# Tuning a minibinder against a Methanosarcinales mobile element protein

Target, a mobile element protein from Methanosarcinales: MLNLIEYMESQIKEVETRILAAWETLKDKHYLQTIPRISDLMAAMIWAELGDVENFQHPDQIVAFAGYDPKVKKSGNKEVISGPNKRGSRLLRWVLGRAVVQAKMHNPVIKQYFMKKISEGKHYNTALCAAAKKMIRIIWSVEKNKKPFQVPT

Starting binder: HRARREDDINQFLAGARFLLRVVRPDKPARRKLRAQFRAVRAAARDLDDPDLDEILDEIDDEFDEADAEDQ

Here is the predicted structure of the unmutated complex.
Amino acid sequence: MLNLIEYMESQIKEVETRILAAWETLKDKHYLQTIPRISDLMAAMIWAELGDVENFQHPDQIVAFAGYDPKVKKSGNKEVISGPNKRGSRLLRWVLGRAVVQAKMHNPVIKQYFMKKISEGKHYNTALCAAAKKMIRIIWSVEKNKKPFQVPT
Amino acid sequence: HRARREDDINQFLAGARFLLRVVRPDKPARRKLRAQFRAVRAAARDLDDPDLDEILDEIDDEFDEADAEDQ
């Protein structure tokens, strides 16, 4: 008999197949998937939560929307987050967190920024949060300017 | 096991939200997705996570909104 974990894995695979099929037809109009260590699947999920970046006036609104603002509490509080979307997105924070774990090791810009924060004496989780905010600004830049990510020389 | 289950739930919910917002499935496909979502919601019940419950309620509302748009 299938247990709950096997059922969940089956449902996730089915959904992922549909996501990737749909994203394949959309990704020509997007640039966030060009950021090292943001997969097509992650890009699709980020965009679904974020929507059009033109809905945000400044990338700090995306930072707040994803819940990286220090004043946003998670433990049962129903705080209203300022910006074009009045509710935050915990799923966006989750996807970005997964992306940052890989990017801090393998994305040249994020790795350098993360390591800079560590060298300044920041705790690991604080440095991860800073790296996530940096990634959000990169996402904003590539989508807003309609330009693929470019590795600095 | 609990951290793995939470990760799987988030993976499914992020995917379901993509399908609802971007793909916008027709009524039969949306009903199938909603049945999958309800099974995941039931599986998440013993986690007792108010933040997750809020996400689940949001997605349920989005299904209702999509149903209303079919009129």
């Amino acid at each position: 008999m299938l247990n709950l974990i096997e059922y969940m894995e089956s449902q996730i695979k089915e959904v992922e197949t549909r996501i990737l099929a749909a994203w394949e037809t959309l990704k020509d109009k997007h640039y966030l998937q060009t950021i090292p260590r943001i997969s097509d699947l992650m890009a699709a999920m980020i965009w679904a939560e974020l929507g059009d970046v033109e809905n945000f006036q400044h990338p700090d609104q995306i930072v707040a929307f994803a819940g990286y603002d220090p004043k946003v509490k998670k433990s049962g509080n129903k705080e209203v987050i300022s910006g074009p979307n009045k509710r935050g997105s915990r799923l966006l924070r989750w996807v970005l967190g997964r992306a940052v774990v890989q990017a801090k090791m393998h994305n040249p810009v994020i790795k350098q920024y993360f390591m800079k924060k560590i060298s300044e004496g920041k705790h690991y989780n604080t440095a991860l949060c800073a790296a996530a905010k940096k990634m959000i600004r990169i996402i904003w830049s590539v989508e807003k300017n309609k330009k693929p990510f470019q590795v600095p020389t | 096991h609990r951290a793995r289950r939470e990760d799987d739930i988030n993976q499914f919910l992020a995917g379901a939200r993509f399908l609802l917002r971007v793909v916008r499935p027709d009524k039969p496909a949306r009903r199938k997705l909603r049945a999958q979502f309800r099974a995941v919601r039931a599986a998440a019940r013993d986690l007792d996570d108010p933040d997750l419950d809020e996400i689940l309620d949001e997605i349920d509302d989005e299904f209702d909104e999509a149903d209303a748009e079919d009129q």

All structures and outcomes here are a model's predictions, and none has been measured.

## Round 1: R4D and D51E

What's the likely effect of R4D and D51E?

Result: No real change in binding is predicted. In the binder's first helix, D4 gives up arginine's salt bridge to target E9. In the third, E51 only grazes target R90, aspartate's former partner. Both bridges appear dispensable.

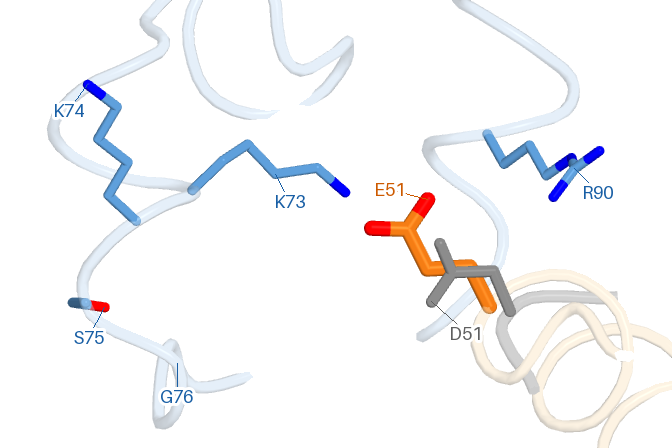
D51E near target R90, with the old side chain gray, the new one orange and target residues blue. These views use one predicted model apiece and draw its polar contacts as dashes; the description keeps to bonds found in a majority of the models.

## Round 2: Q11E and D51Q

Do Q11E and D51Q improve on the parent sequence or set it back?

Result: Neither; predicted binding is on par. Binder E11 trades a hydrogen bond to target E16 for a salt bridge to target R98, perhaps offset by repulsion from E16. Binder Q51 touches target R90 without the charge pairing.

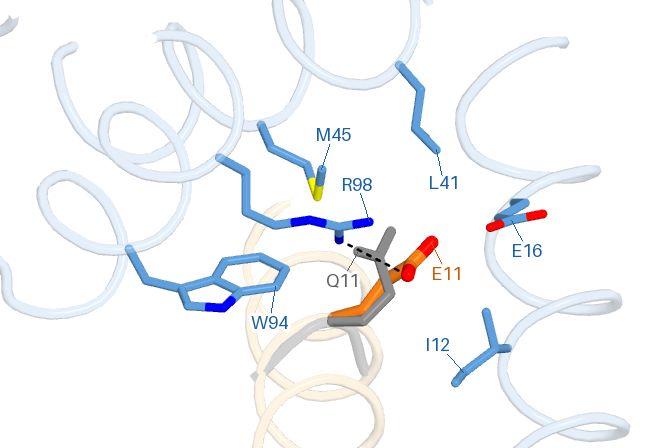
Q11E among target I12, E16, W94 and R98.

## Round 3: I9Y and L19I

With only I9Y and L19I changed, would binding stay the same?

Result: No, it is predicted to fall sharply. Binder Y9 leans on target M8, while binder I19 keeps target R18 but loses V15 and I19. The binder shifts position, breaking its D7 and R21 links to the target. Tyrosine's bulk or isoleucine's branching could be responsible.

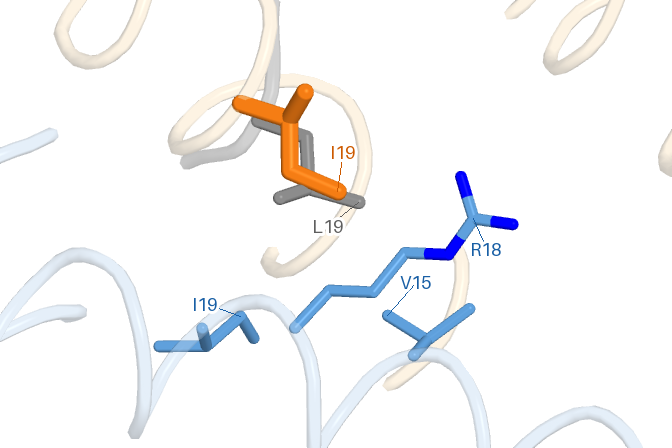
L19I beside target V15, R18 and I19.

## Round 4: Q36H and E54Y

What are Q36H and E54Y likely to do?

Result: They are expected to weaken binding. In the binder's second helix, H36 keeps a hydrogen bond to target Q11 but swaps target E14 for Y7. Binder Y54 abandons target R90 for R87 and the P84 backbone. Binder D51 and E58 lose salt bridges too, and a new one from D49 apparently cannot compensate.

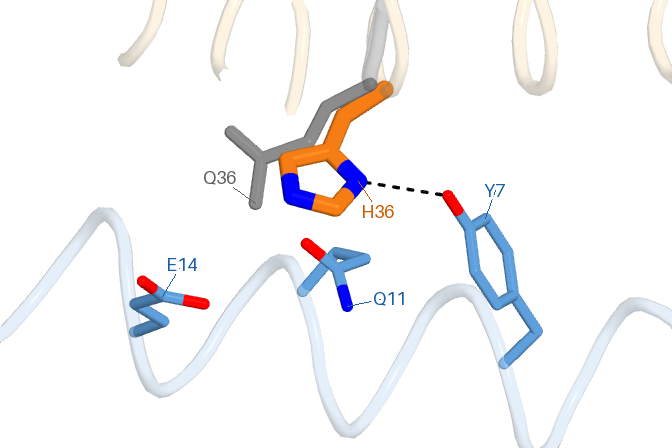
Q36H with target Y7, Q11 and E14.

## Round 5: D7N and L19M

Is the D7N and L19M variant an improvement or a regression?

Result: Neither, by prediction. Binder N7 loses aspartate's hydrogen bond to target W94 and salt bridge to R98. Binder M19 retains only target R18. Isoleucine lost the same contacts in round 3, so that loss alone seems not to explain the earlier drop.

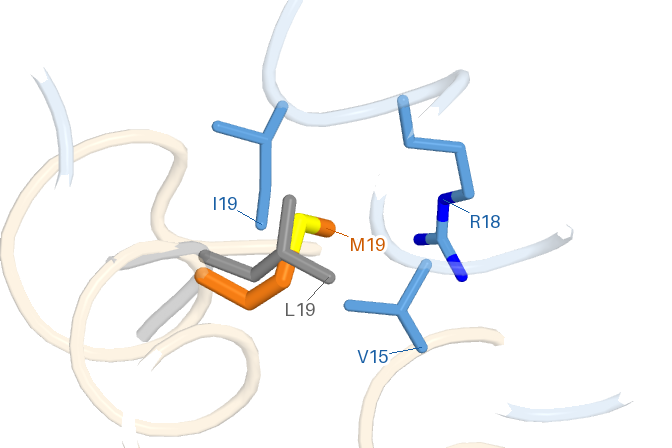
L19M beside target V15, R18 and I19.

## Round 6: N10Q and D51T

Would binding hold steady with just N10Q and D51T?

Result: Yes, it is expected to. Binder Q10 lies against target L91 and W94, as asparagine did. Binder T51 hydrogen-bonds to target R90, and the salt bridges from binder positions 51, 54 and 58 vanish at little apparent cost.

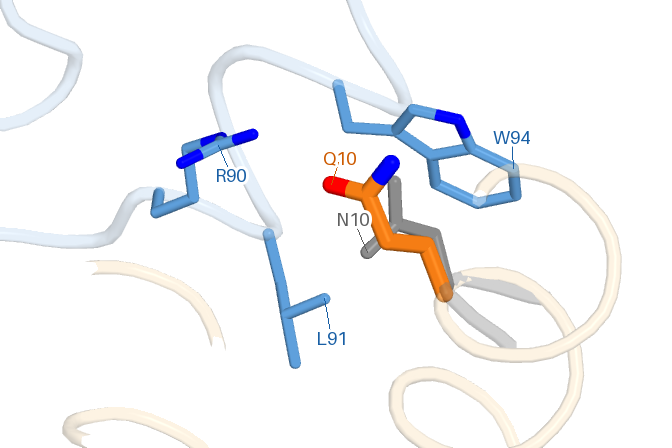
N10Q near target R90, L91 and W94.

## Round 7: D8R and A39G

What's the likely effect of D8R and A39G?

Result: A predicted gain in binding, and both enter the parent sequence. Binder D8 sat near the like-charged target E9. Arginine turns that repulsion into a salt bridge and adds packing on target M8, though it approaches target R98. Binder G39 largely releases target Y7. The charge reversal is the plausible cause, but is not tested alone.

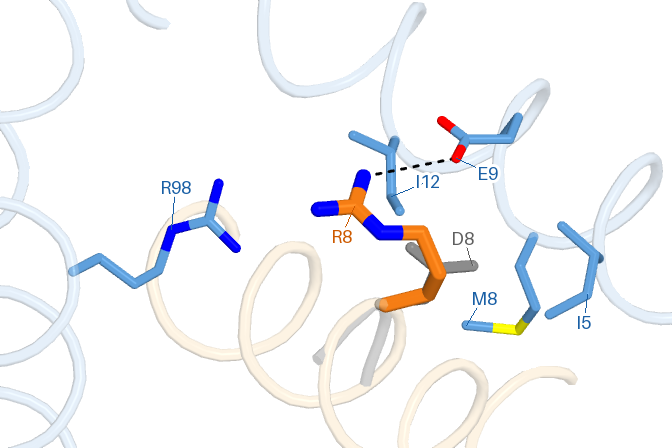
D8R among target M8, E9, I12 and R98.

## Round 8: H1Q and N10L

Do H1Q and N10L move binding forward or back?

Result: Forward, in the model, and both are kept. Binder position 1 has no lasting target contact either way. Binder L10 loses target L91 but stays on W94, whose aromatic ring probably suits leucine better than a polar amide.

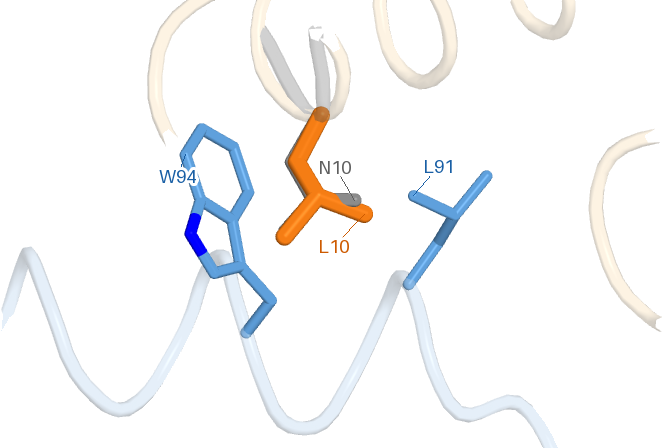
N10L beside target L91 and W94.

## Round 9: L10I and F12Y

If L10I and F12Y were the only differences, would binding be unchanged?

Result: No, a decrease is predicted. Binder I10 still meets target W94, while binder Y12 trades target I12 for M8. Binder L13, R17 and A43 also lose packing. Branching at 10 or a hydroxyl at 12 may disturb the first helix's fit.

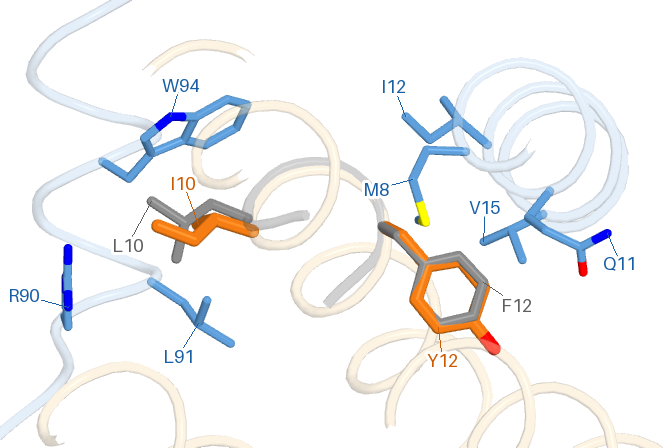
L10I and F12Y with target M8, I12, V15 and W94.

## Round 10: D7V and R21K

What should we expect from D7V and R21K?

Result: A large loss in computed binding. Binder V7 cannot form aspartate's salt bridge to target R98. Binder K21 keeps the hydrogen bond to the target A48 backbone but drops arginine's bridge to E49. Round 5 tolerated losing the D7 bridge, so suspicion falls on lysine or on valine's poor fit in helices.

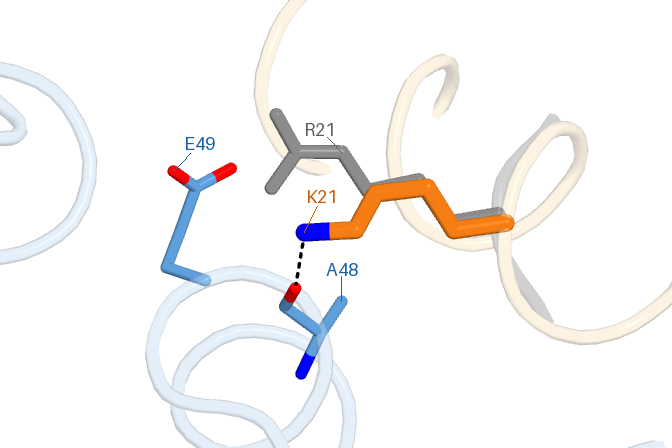
R21K near target A48 and E49.

## Round 11: L10K and R17Y

Are L10K and R17Y a step up or down from the parent sequence?

Result: A large step down in predicted binding. Binder K10 brings a charge to target W94. Binder Y17 adds packing on target A48 but forfeits the salt bridge to E49, and binder R21 loses its bonds to both. Leaving E49 unpaired may be costly.

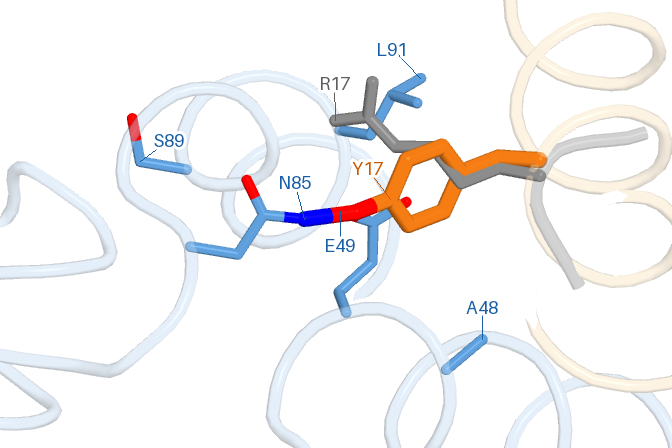
R17Y among target A48, E49 and L91.

## Round 12: R4Y and A29G

Would R4Y and A29G leave binding where it is?

Result: Yes, the model puts it about level. Binder Y4 replaces the salt bridge to target E9 with a hydrogen bond and rests on target I5. Binder G29 loses only a faint touch on target R18.

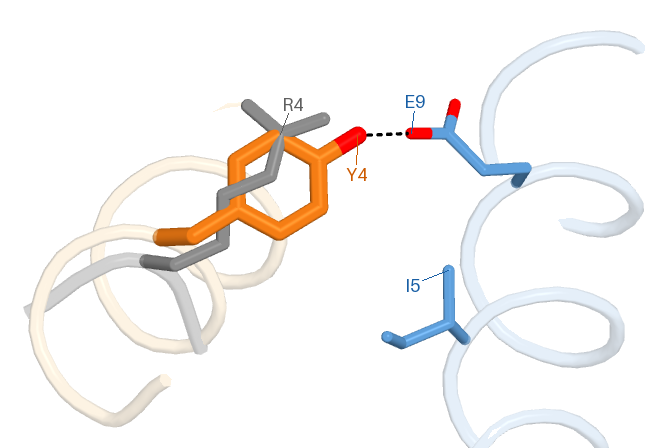
R4Y beside target I5 and E9.

## Round 13: I9A and K32R

What's the likely effect of I9A and K32R?

Result: Binding is predicted to strengthen, and both join the parent sequence. Binder A9 mostly withdraws from target M8, and binder R32 loses lysine's slight contact with target E14. Binder A43 now reaches target M8 and binder V40 reaches target Q11, so the smaller residue may let the second helix settle.

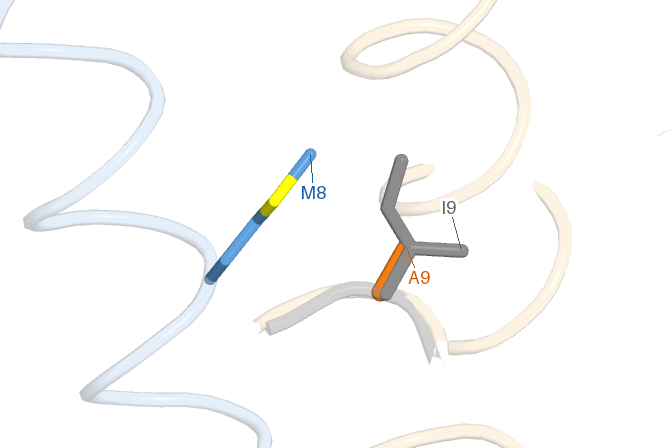
I9A beside target M8.

## Round 14: A14K and L19Y

Is the A14K and L19Y variant better or worse?

Result: Far worse in predicted binding, with no reliable bound arrangement. In the parent sequence, A14 sits against target M45, and L19 against target V15, R18 and I19. Either larger side chain could crowd this mostly nonpolar surface.

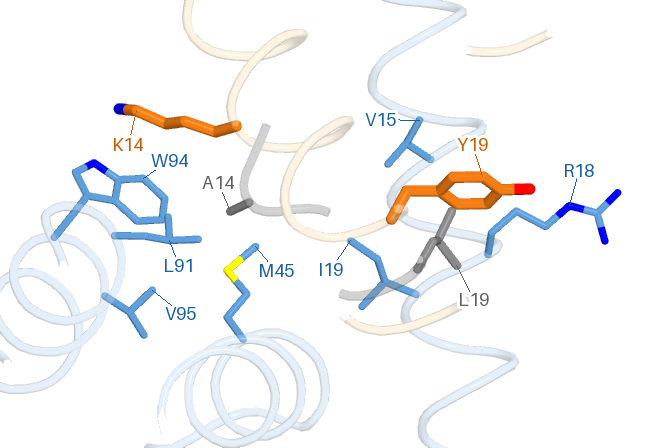
A14K and L19Y with target V15, R18, I19 and M45.

## Round 15: F18Y and L33D

Would binding be the same with only F18Y and L33D?

Result: No, it is predicted to drop steeply, and the model cannot place the binder with confidence. Binder F18 normally nestles among target I19, A22, W23, A44 and A48, where a hydroxyl may be unwelcome. Binder L33 only brushes target V15, but aspartate there could destabilize the binder's fold.

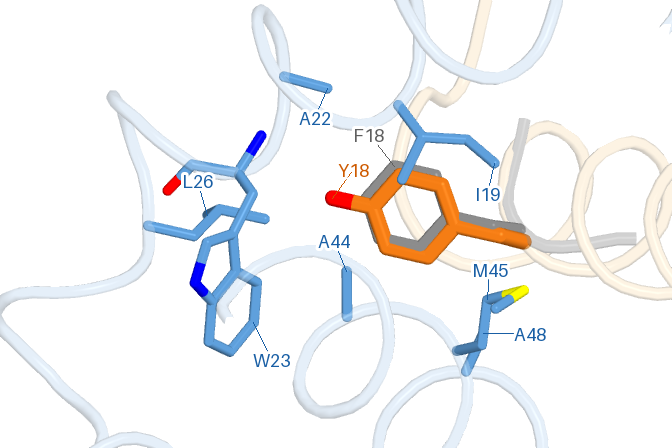
F18Y among target I19, A22, W23, A44 and A48.

## Round 16: D7N and F12M

What do D7N and F12M likely do?

Result: They are expected to weaken binding greatly. Binder N7 exchanges the salt bridge to target R98 for a hydrogen bond to W94. Binder M12 keeps target I12 and V15 but loses Q11. D7N was tolerated in an earlier parent sequence, which points tentatively to the missing aromatic ring.

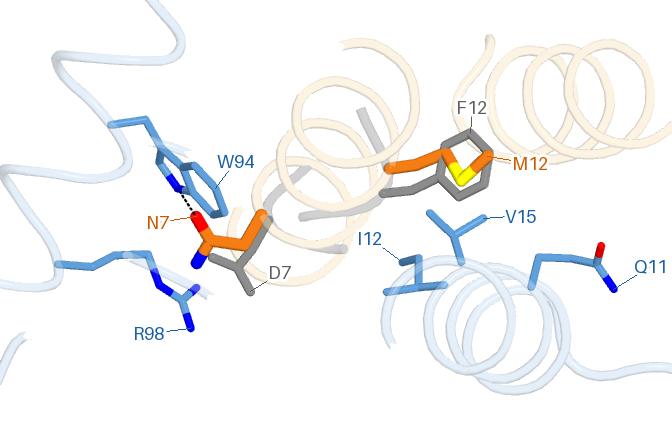
D7N and F12M with target Q11, I12, V15, W94 and R98.

## The final design

The best design comes from round 13 and carries H1Q, D8R, I9A, N10L, K32R and A39G. It is predicted to bind far better than the start, through a confidently modelled interface.

Final binder: QRARREDRALQFLAGARFLLRVVRPDKPARRRLRAQFRGVRAAARDLDDPDLDEILDEIDDEFDEADAEDQ

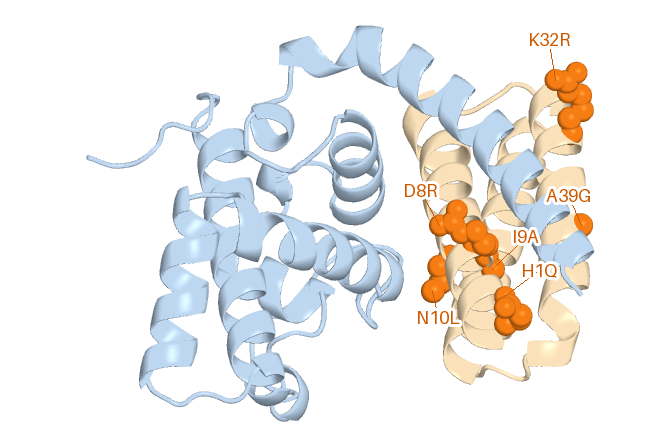
The final complex, with the target pale blue, the binder pale orange and changed side chains as orange spheres.

## What this target wants

The predictions favor a first helix with a nonpolar binding face: binder L10 on target W94, F12 on target I12 and V15, a small A14 on target M45, F18 beside target W23, and leucine or methionine at 19. They also favor arginines facing the target's acids, with binder R8 near E9 and binder R17 and R21 near E49, and a small residue at binder position 9. Binder positions 4 and 51 tolerate varied side chains.

The models argue against added bulk at binder positions 9, 14 and 19, a charge at 10 or 33, and replacing F12 or F18, even with tyrosine. Because substitutions come in pairs, each of these preferences remains an inference.